Mutating a minibinder against ribosomal protein S18-alanine N-acetyltransferase

The target is ribosomal protein S18-alanine N-acetyltransferase from Eubacteriales.

Target sequence: MKIVYYNCEIAEQAVDENQNSCVLAAGTSNAYAQRVAQMEQDSFDDAWTEAMVADSLAQSYNHLWLAEDDAGIPCGYLLANVLGDETELLRIAVNPECRKDGIGQLLMDAYLAFARIDAVRGLLEVRHGNGAAKHLYEKNGYHLLACRKNYYKHPDEDADIYEIAFTENGE

Starting minibinder: MSLREQIEAIFAEAGRLNEEGDAEGMKALKERMEPLLDELKEEDPELLEEMKKPIKKVMAIMASMAGEPFDPERF

Backbone model:
């Protein structure tokens, strides 16, 4: 299992001063978008389209971690933003065929190690009834911050808002 | 090559290895980077401070690809 990273701004910094080019994804933001969109359709009723994912990946504040098996088959992903000193986990999905391999934790490890370099706090929103996701977040140092009634639709459901604070000693 | 040029060359190669999904190549590149970071700390601490955040971000990406722990206290 390996974690592939994508962000167009990092690619520009690593290669040259061409501000309109992402070397890690020269024309390949669409290739990552296709893989993410397929996992979206397998994981969510309100899945993002390939075009929506591609638009998201074109934004310099959005960061993607993609978990792949040894054959390069996508097993999960995490999408987050980093804006100034804050980060927000936007989406995490693990392919049902891969759920027993701790991929959610691998994605969280990669994300939090990266995000805490700039961010001092992180936020996320999760369906109130999603006990498995809430357990993963709590295990990683998130704590419940607030609840928003009827935030989610189809079906209606409360959202729990979780927060993590990053410290000098790491998480 | 200057220390800056050597660091930038490692960044460029890390980008290629990440895109290719080359975990073994990334592990080898990470090993090559370590003595360069030691040299940077000793020879040009002002450059180290300037490049500290980009270096940490690339190291986090390298560690994730290589399946290795990330050391936030490296510098």
């Amino acid at each position: 299992m390996k974690i592939v990273y994508y962000n167009c701004e990092i690619a520009e910094q690593a290669v040259d001063e061409n501000q309109n080019s992402c070397v890690l994804a020269a024309g390949t933001s669409n290739a990552y978008a296709q893989r993410v969109a397929q996992m979206e359709q397998d994981s969510f009723d309100d899945a993002w389209t390939e075009a929506m994912v591609a638009d998201s990946l074109a934004q310099s504040y959005n960061h993607l971690w993609l978990a792949e098996d040894d054959a390069g088959i996508p097993c999960g992903y995490l999408l987050a933003n980093v804006l100034g000193d804050e980060t927000e986990l936007l989406r995490i999905a693990v392919n049902p065929e891969c759920r027993k391999d701790g991929i959610g934790q691998l994605l969280m490890d990669a994300y939090l190690a990266f995000a805490r370099i700039d961010a001092v706090r992180g936020l996320l929103e999760v369906r109130h009834g999603n006990g498995a996701a809430k357990h993963l977040y709590e295990k990683n140092g998130y704590h419940l911050l607030a609840c928003r009634k009827n935030y989610y639709k189809h079906p209606d459901e409360d959202a729990d808002i979780y927060e993590i604070a990053f410290t000098e000693n790491g998480e | 090559m200057s220390l800056r040029e050597q660091i930038e060359a490692i960044f460029a190669e890390a980008g290629r290895l990440n895109e290719e999904g080359d975990a073994e190549g990334m592990k080898a590149l990470k090993e090559r980077m370590e003595p360069l970071l030691d040299e940077l700390k000793e020879e040009d601490p002002e450059l180290l401070e300037e490049m500290k955040k980009p270096i940490k971000k690339v190291m986090a990406i390298m560690a994730s690809m290589a399946g290795e722990p990330f050391d936030p206290e490296r510098f």

Every structure and every effect on binding described here is a computed prediction, and none has been measured.

The first step is M65L: a better binder, by prediction. In the binder's third helix, M65 lies against the target's K2 and V4. Leucine keeps the K2 contact and gives up V4, and its backbone now makes a hydrogen bond with the backbone of target I3. The shorter side chain probably lets the helix settle closer to this strand of the target. The variant becomes the current lead.

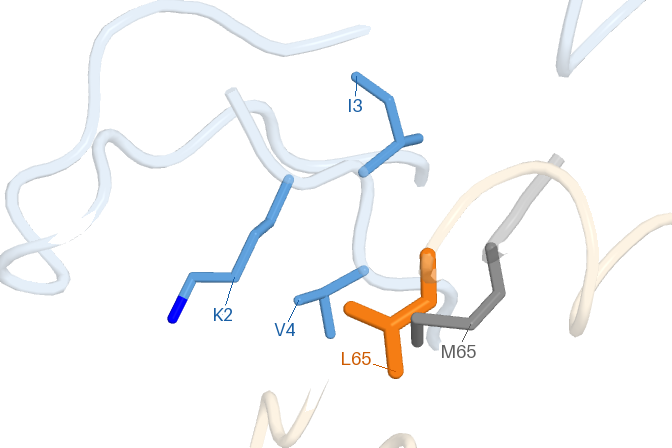
M65L beside target K2, I3 and V4, with the old side chain gray, the new one orange and the target's residues blue. Throughout, dashed lines are the polar contacts of just the one model drawn; some don't hold up in repeat predictions, and the text doesn't count them.

The predicted effect of E19A+P35V, judged against the current lead, is an improvement. Binder position 19, in the first helix, only grazes target Y32 as either residue, and position 35, in the second helix, has no lasting contact with the target before or after. The pose shifts, but the contacts don't explain the gain. Removing a proline may steady the helix, though neither mutation is tested alone. Both are carried forward.

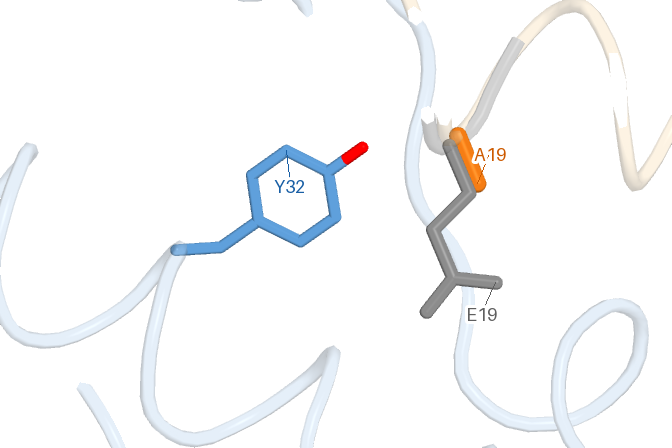
E19A with target Y32.

For L65F, the expected effect on affinity is strongly detrimental. Phenylalanine keeps the K2 contact and the backbone bond to target I3, and even reaches V4. However, the pose shifts, and F70, in the binder's final loop, comes away from target A113. The ring seems to fit only by moving the binder, so an extra local contact comes at a price elsewhere. L65 stays.

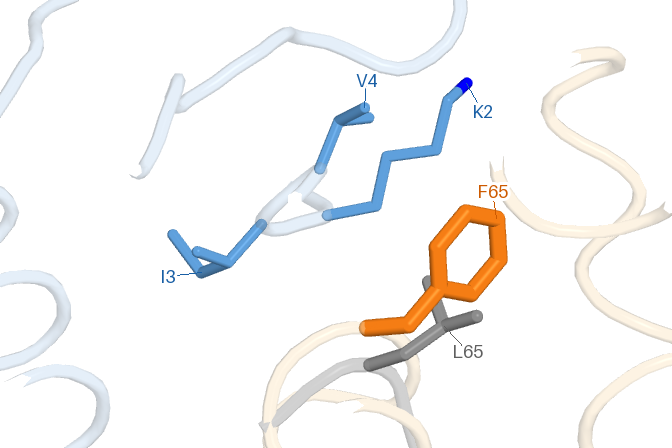
L65F against target K2, I3 and V4.

In the model, F11H+N18S+L65I greatly destabilizes the complex. Binder position 11 has no sustained contact either way. N18, in the first helix, rests against target Y5 and hydrogen-bonds to its backbone, whereas the shorter serine only brushes V4 and Y5. Isoleucine at 65 touches target I3 but loses both the backbone bond and the K2 contact.

As the pose shifts, binder G21 also loses its backbone bond to target K2, S64 leaves I3, and K53 leaves I117. Three hydrogen bonds to the target's first strand are gone, which plausibly accounts for the loss, but I can't divide the blame among the mutations. None is kept.

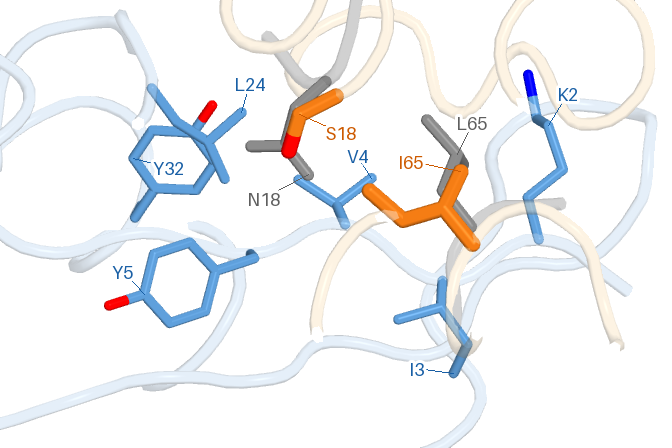
N18S and L65I with target K2, I3, V4, Y5, L24 and Y32.

Here K57A lowers predicted binding. From the binder's third helix, K57 lays its aliphatic stem along target F114 and I117 and forms a salt bridge with D118. Lysine suits a spot where a greasy patch borders an acid. Alanine loses I117 and the salt bridge, and the binder adopts a different pose, with A57 against target Y5 and F114. The lysine probably helps fix the helix's position, and it is retained.

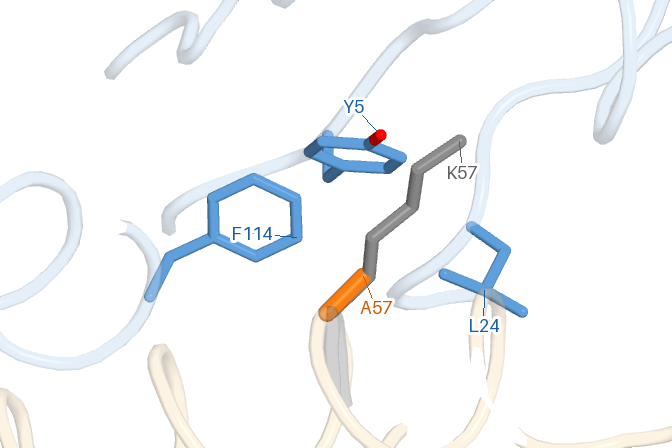
K57A with target Y5, L24 and F114, the old binder laid onto the new pose.

Next comes N18Y+A19L: a much worse binder, as modelled. The binder can no longer be placed reliably, so there are no new contacts to read. In the current lead, N18 bonds to the backbone of target Y5, and A19 just skims Y32. A tyrosine is unlikely to reproduce the short amide's bond, and two larger side chains may crowd the approach to the strand. The pair is dropped.

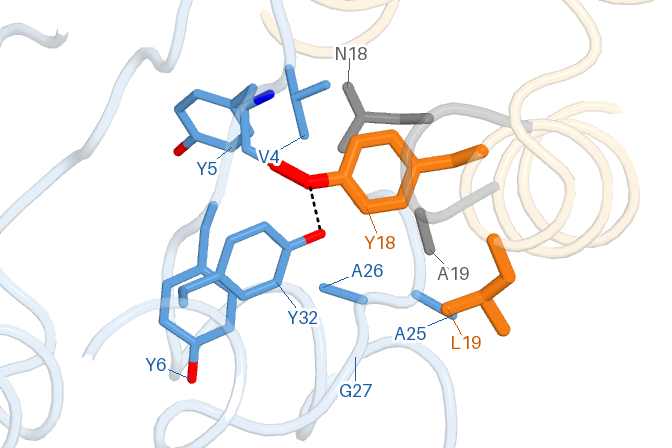
N18Y and A19L near target V4, Y5, Y6 and Y32.

Against the current lead, the computed effect of K53V+I61M+F70L is a large reduction in binding. Binder K53 contacts target I117 and pairs with D118, while valine holds on to neither. I61 sits against target Y5 and F114, bridging strand and helix, but methionine keeps only Y5. In the loop, F70 touches target A113, and its leucine replacement touches I117 instead. The pose is different, likely because the hold on the target helix loosens at several points together. All three original residues remain.

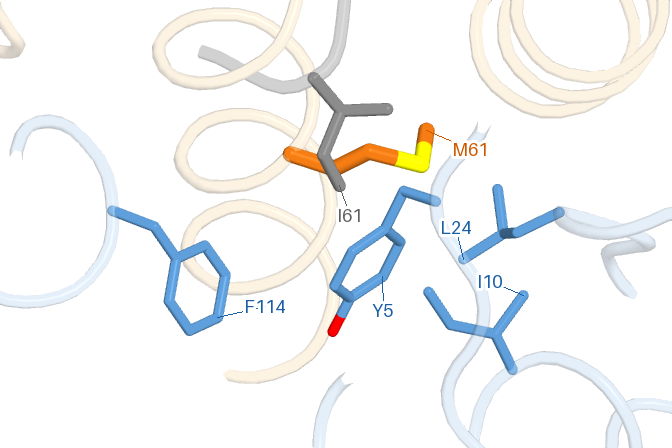
I61M among target Y5, I10, L24 and F114.

The predicted effect of L65W on affinity is again sharply detrimental. Tryptophan contacts target K2 and V4, but the backbone bond to I3 disappears, the pose shifts, and binder N18 no longer rests against Y5. Both aromatics at 65 reach V4, as methionine does, and all three fare worse than leucine. I infer that a compact fit matters more here than reach, and the current lead keeps L65.

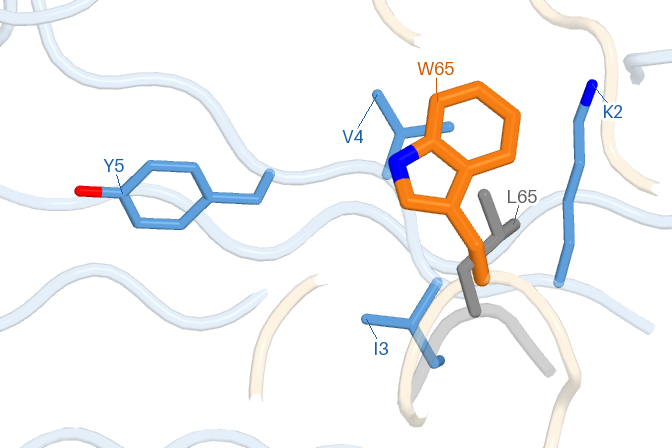
L65W beside target K2, I3, V4 and Y5.

A12M+G21R+K56M is predicted to stabilize the complex. G21, in the loop after the binder's first helix, offers only a backbone bond to target K2. Arginine preserves that bond, lies against K2, V4 and Y32, hydrogen-bonds to Y32 and forms a salt bridge with E68. Its long stem and polar tip suit this mixed surface, although its charge comes close to that of target R35.

Binder position 12 goes from no persistent contact to a light brush with target A14, V15 and E17. Position 56 contacts target I117 as either lysine or methionine, and N18 stops leaning on Y5 while keeping its hydrogen bond. The arginine makes the most visible change, but this step alone can't assign credit. All three mutations enter the current lead.

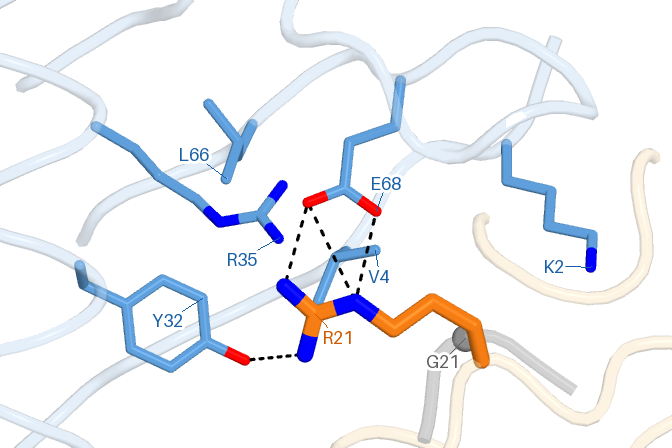
G21R with target K2, V4, Y32, R35, L66 and E68.

K57Y+L65I lowers modelled binding by a wide margin. Tyrosine at 57 still covers target F114 and I117 and also touches D118, but a hydrogen bond replaces the salt bridge. Isoleucine at 65 loses K2 and the backbone bond, and hardly reaches target I3. In the shifted pose, binder K53, V58 and S64 gain contacts with target D118, L24 and A110, respectively, while R21 loses its bond to Y32 and S64 leaves I3.

Both variants containing I65 lack the backbone bond, so branching next to the main chain may be awkward here, though isoleucine is never tested alone. The current lead stands.

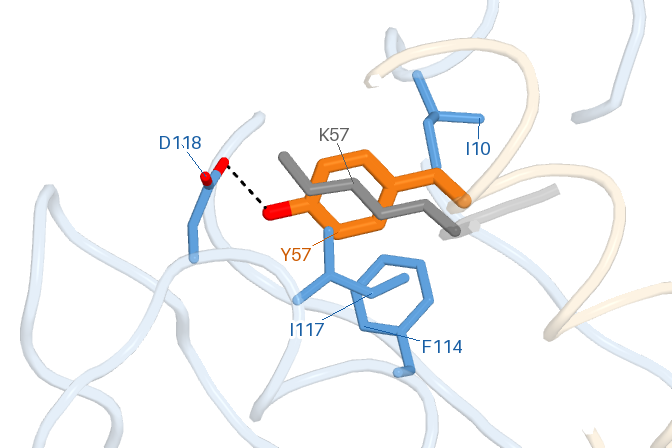
K57Y against target I10, F114, I117 and D118.

Then R21K: a worse binder, according to the prediction. Lysine keeps the backbone bond to target K2, the V4 contact and the salt bridge with E68, which it now also rests against, and it remains near R35. It loses the side-chain contact with K2 and all contact with Y32, and the pose shifts. Positive charge alone is apparently not enough, since arginine's broad guanidinium can engage Y32 and E68 together. R21 is kept.

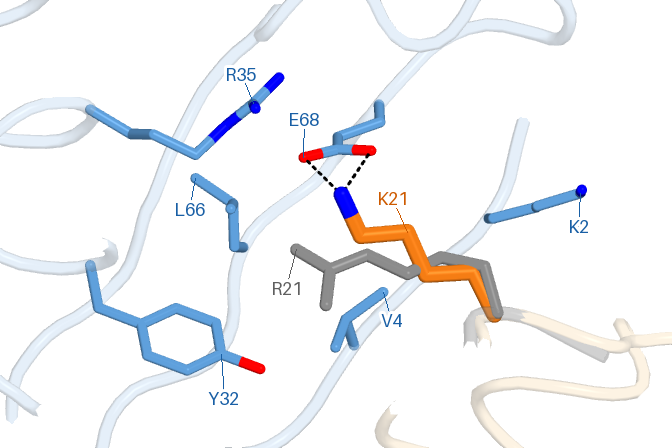
R21K with target K2, V4, Y32, R35, L66 and E68.

The effect of A60D, relative to the current lead, is a steep reduction in predicted binding. A60, in the binder's third helix, makes only faint contact with target F114 and I117, yet with aspartate there the model finds no dependable pose. The likely trouble is a carboxylate forced against a hydrophobic patch, where it would shed water without gaining a partner. A residue with little contact can still be tightly constrained, and the alanine stays.

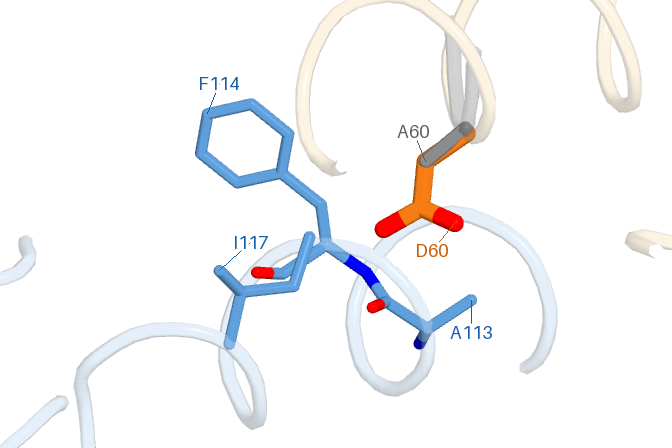
A60D near target A113, F114 and I117, the variant laid onto the earlier design's pose.

For R21K+K57Y+S64V, the computed effect on affinity is heavily detrimental. The placement is too uncertain to assign contacts. The mutations disturb three sites in the current lead: R21 at target Y32 and E68, K57 at F114, I117 and D118, and S64 at I3. R21K alone costs less, so the other two probably add to the damage, but their shares are unknown. The variant is set aside.

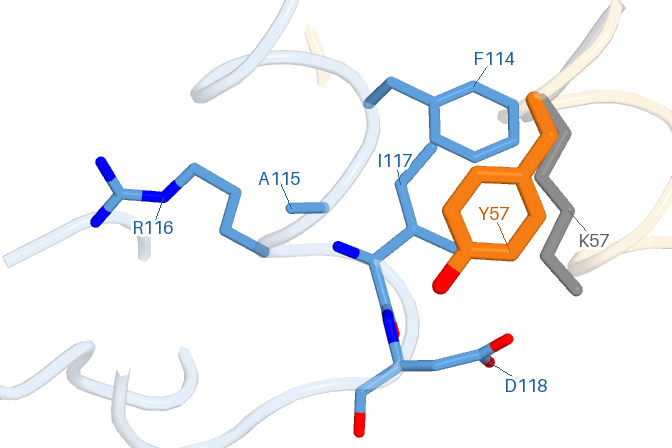
K57Y near target F114, I117 and D118, the variant laid onto the earlier design's pose.

R21L+A23I is expected to destabilize the complex severely. Leucine at 21 touches target K2 and V4 but loses Y32, the E68 salt bridge and the backbone bond to K2. In the binder's second helix, A23 only skirts target K2, while isoleucine presses against it. The pose shifts and binder L65 loses its own K2 contact. The added hydrophobic contact seems a poor exchange for the polar bonds, and neither mutation is adopted.

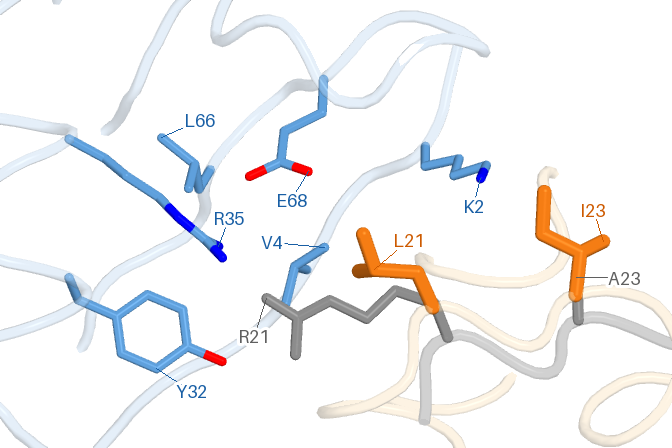
R21L and A23I with target K2, V4, Y32, R35, L66 and E68.

Here M12A keeps predicted binding about steady. In the binder's first helix, methionine's glancing contacts with target A14, V15 and E17 give way to an equally faint one with V23, and the pose shifts. This reversion suggests that A12M contributes little to the earlier triple mutant, leaving G21R and K56M as the likelier sources of its gain. With no clear advantage to alanine, the current lead retains M12.

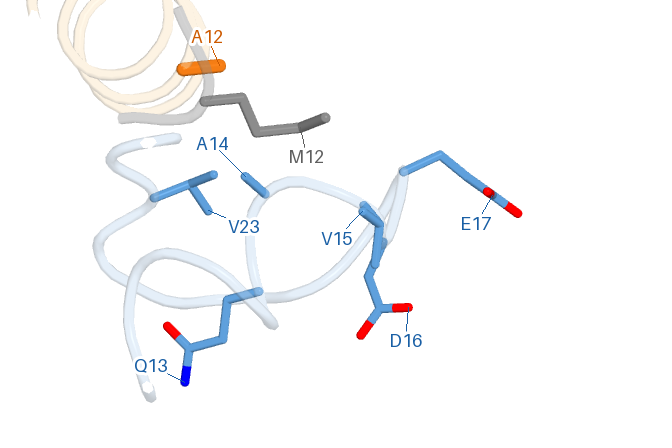
M12A near target A14, V15, E17 and V23.

Now R21L alone: a worse binder in the model. Leucine keeps the backbone bond to target K2 and the V4 contact, but gives up Y32, E68 and the side-chain contact with K2. The pose shifts, bringing binder A23 against K2. Escaping the like charge of target R35 doesn't appear to compensate. The loss is smaller than with R21L+A23I, which suggests that the isoleucine adds a cost in that setting, perhaps by crowding K2. Arginine remains.

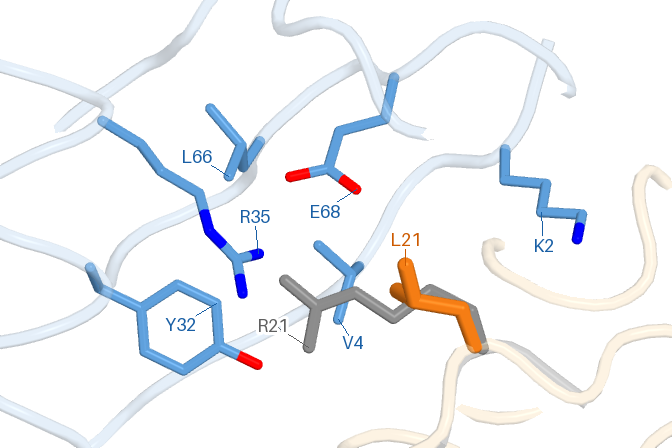
R21L with target K2, V4, Y32, R35, L66 and E68.

The predicted effect of N18Y+A60D, compared with the current lead, is a major reduction in binding. No trustworthy pose emerges. The pair replaces the asparagine that bonds to the backbone of target Y5 and puts a charge beside F114 and I117. A60D does this much harm by itself, so we learn little more about Y18, and the pair is discarded.

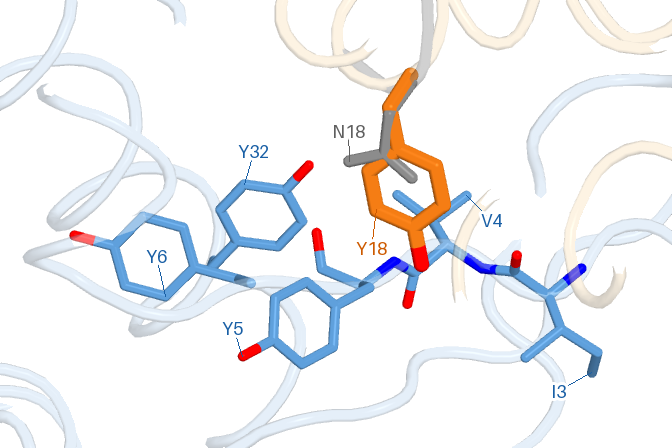
N18Y near target I3, V4, Y5, Y6 and Y32, the variant laid onto the earlier design's pose.

The best design overall carries A12M+E19A+G21R+P35V+K56M+M65L. It is predicted to bind far better than the starting design, and its interface is modelled with confidence.

Final sequence: MSLREQIEAIFMEAGRLNAERDAEGMKALKERMEVLLDELKEEDPELLEEMKKPIMKVMAIMASLAGEPFDPERF

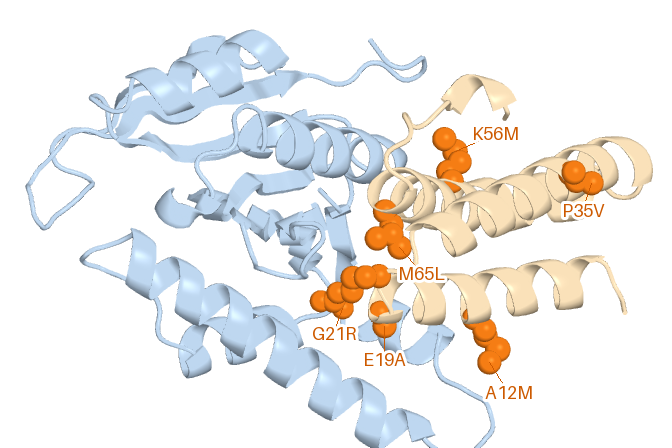
The whole final complex, with the target pale blue, the binder pale orange and the side chains that differ from the start as orange spheres.

The predictions favor a binder that holds two parts of this target at once. Along the first strand, they favor hydrogen bonds to the backbone of target K2, I3 and Y5, supplied by the main chains of binder R21 and L65 and by N18. Position 21 does best with arginine, which reaches both target Y32 and E68, and position 65 with leucine. Binder S64 sits against target I3, and I61 links Y5 to F114.

On the target helix bearing A113, F114, I117 and D118, the predictions favor nonpolar contact edged with positive charge. Binder K53 and K57 lie against I117 and pair with D118, M56 adds to the cover on I117, F70 meets A113, and position 60 stays small and uncharged. Position 12 appears tolerant.

The clearest things to avoid, by prediction, are aromatics at binder position 65, aspartate at 60, alanine at 57, and lysine or leucine at 21. Replacing N18, K53, I61, S64 or F70, or putting isoleucine at 23 or 65 or tyrosine at 57, also looks unfavorable, though that evidence comes only from combined mutations.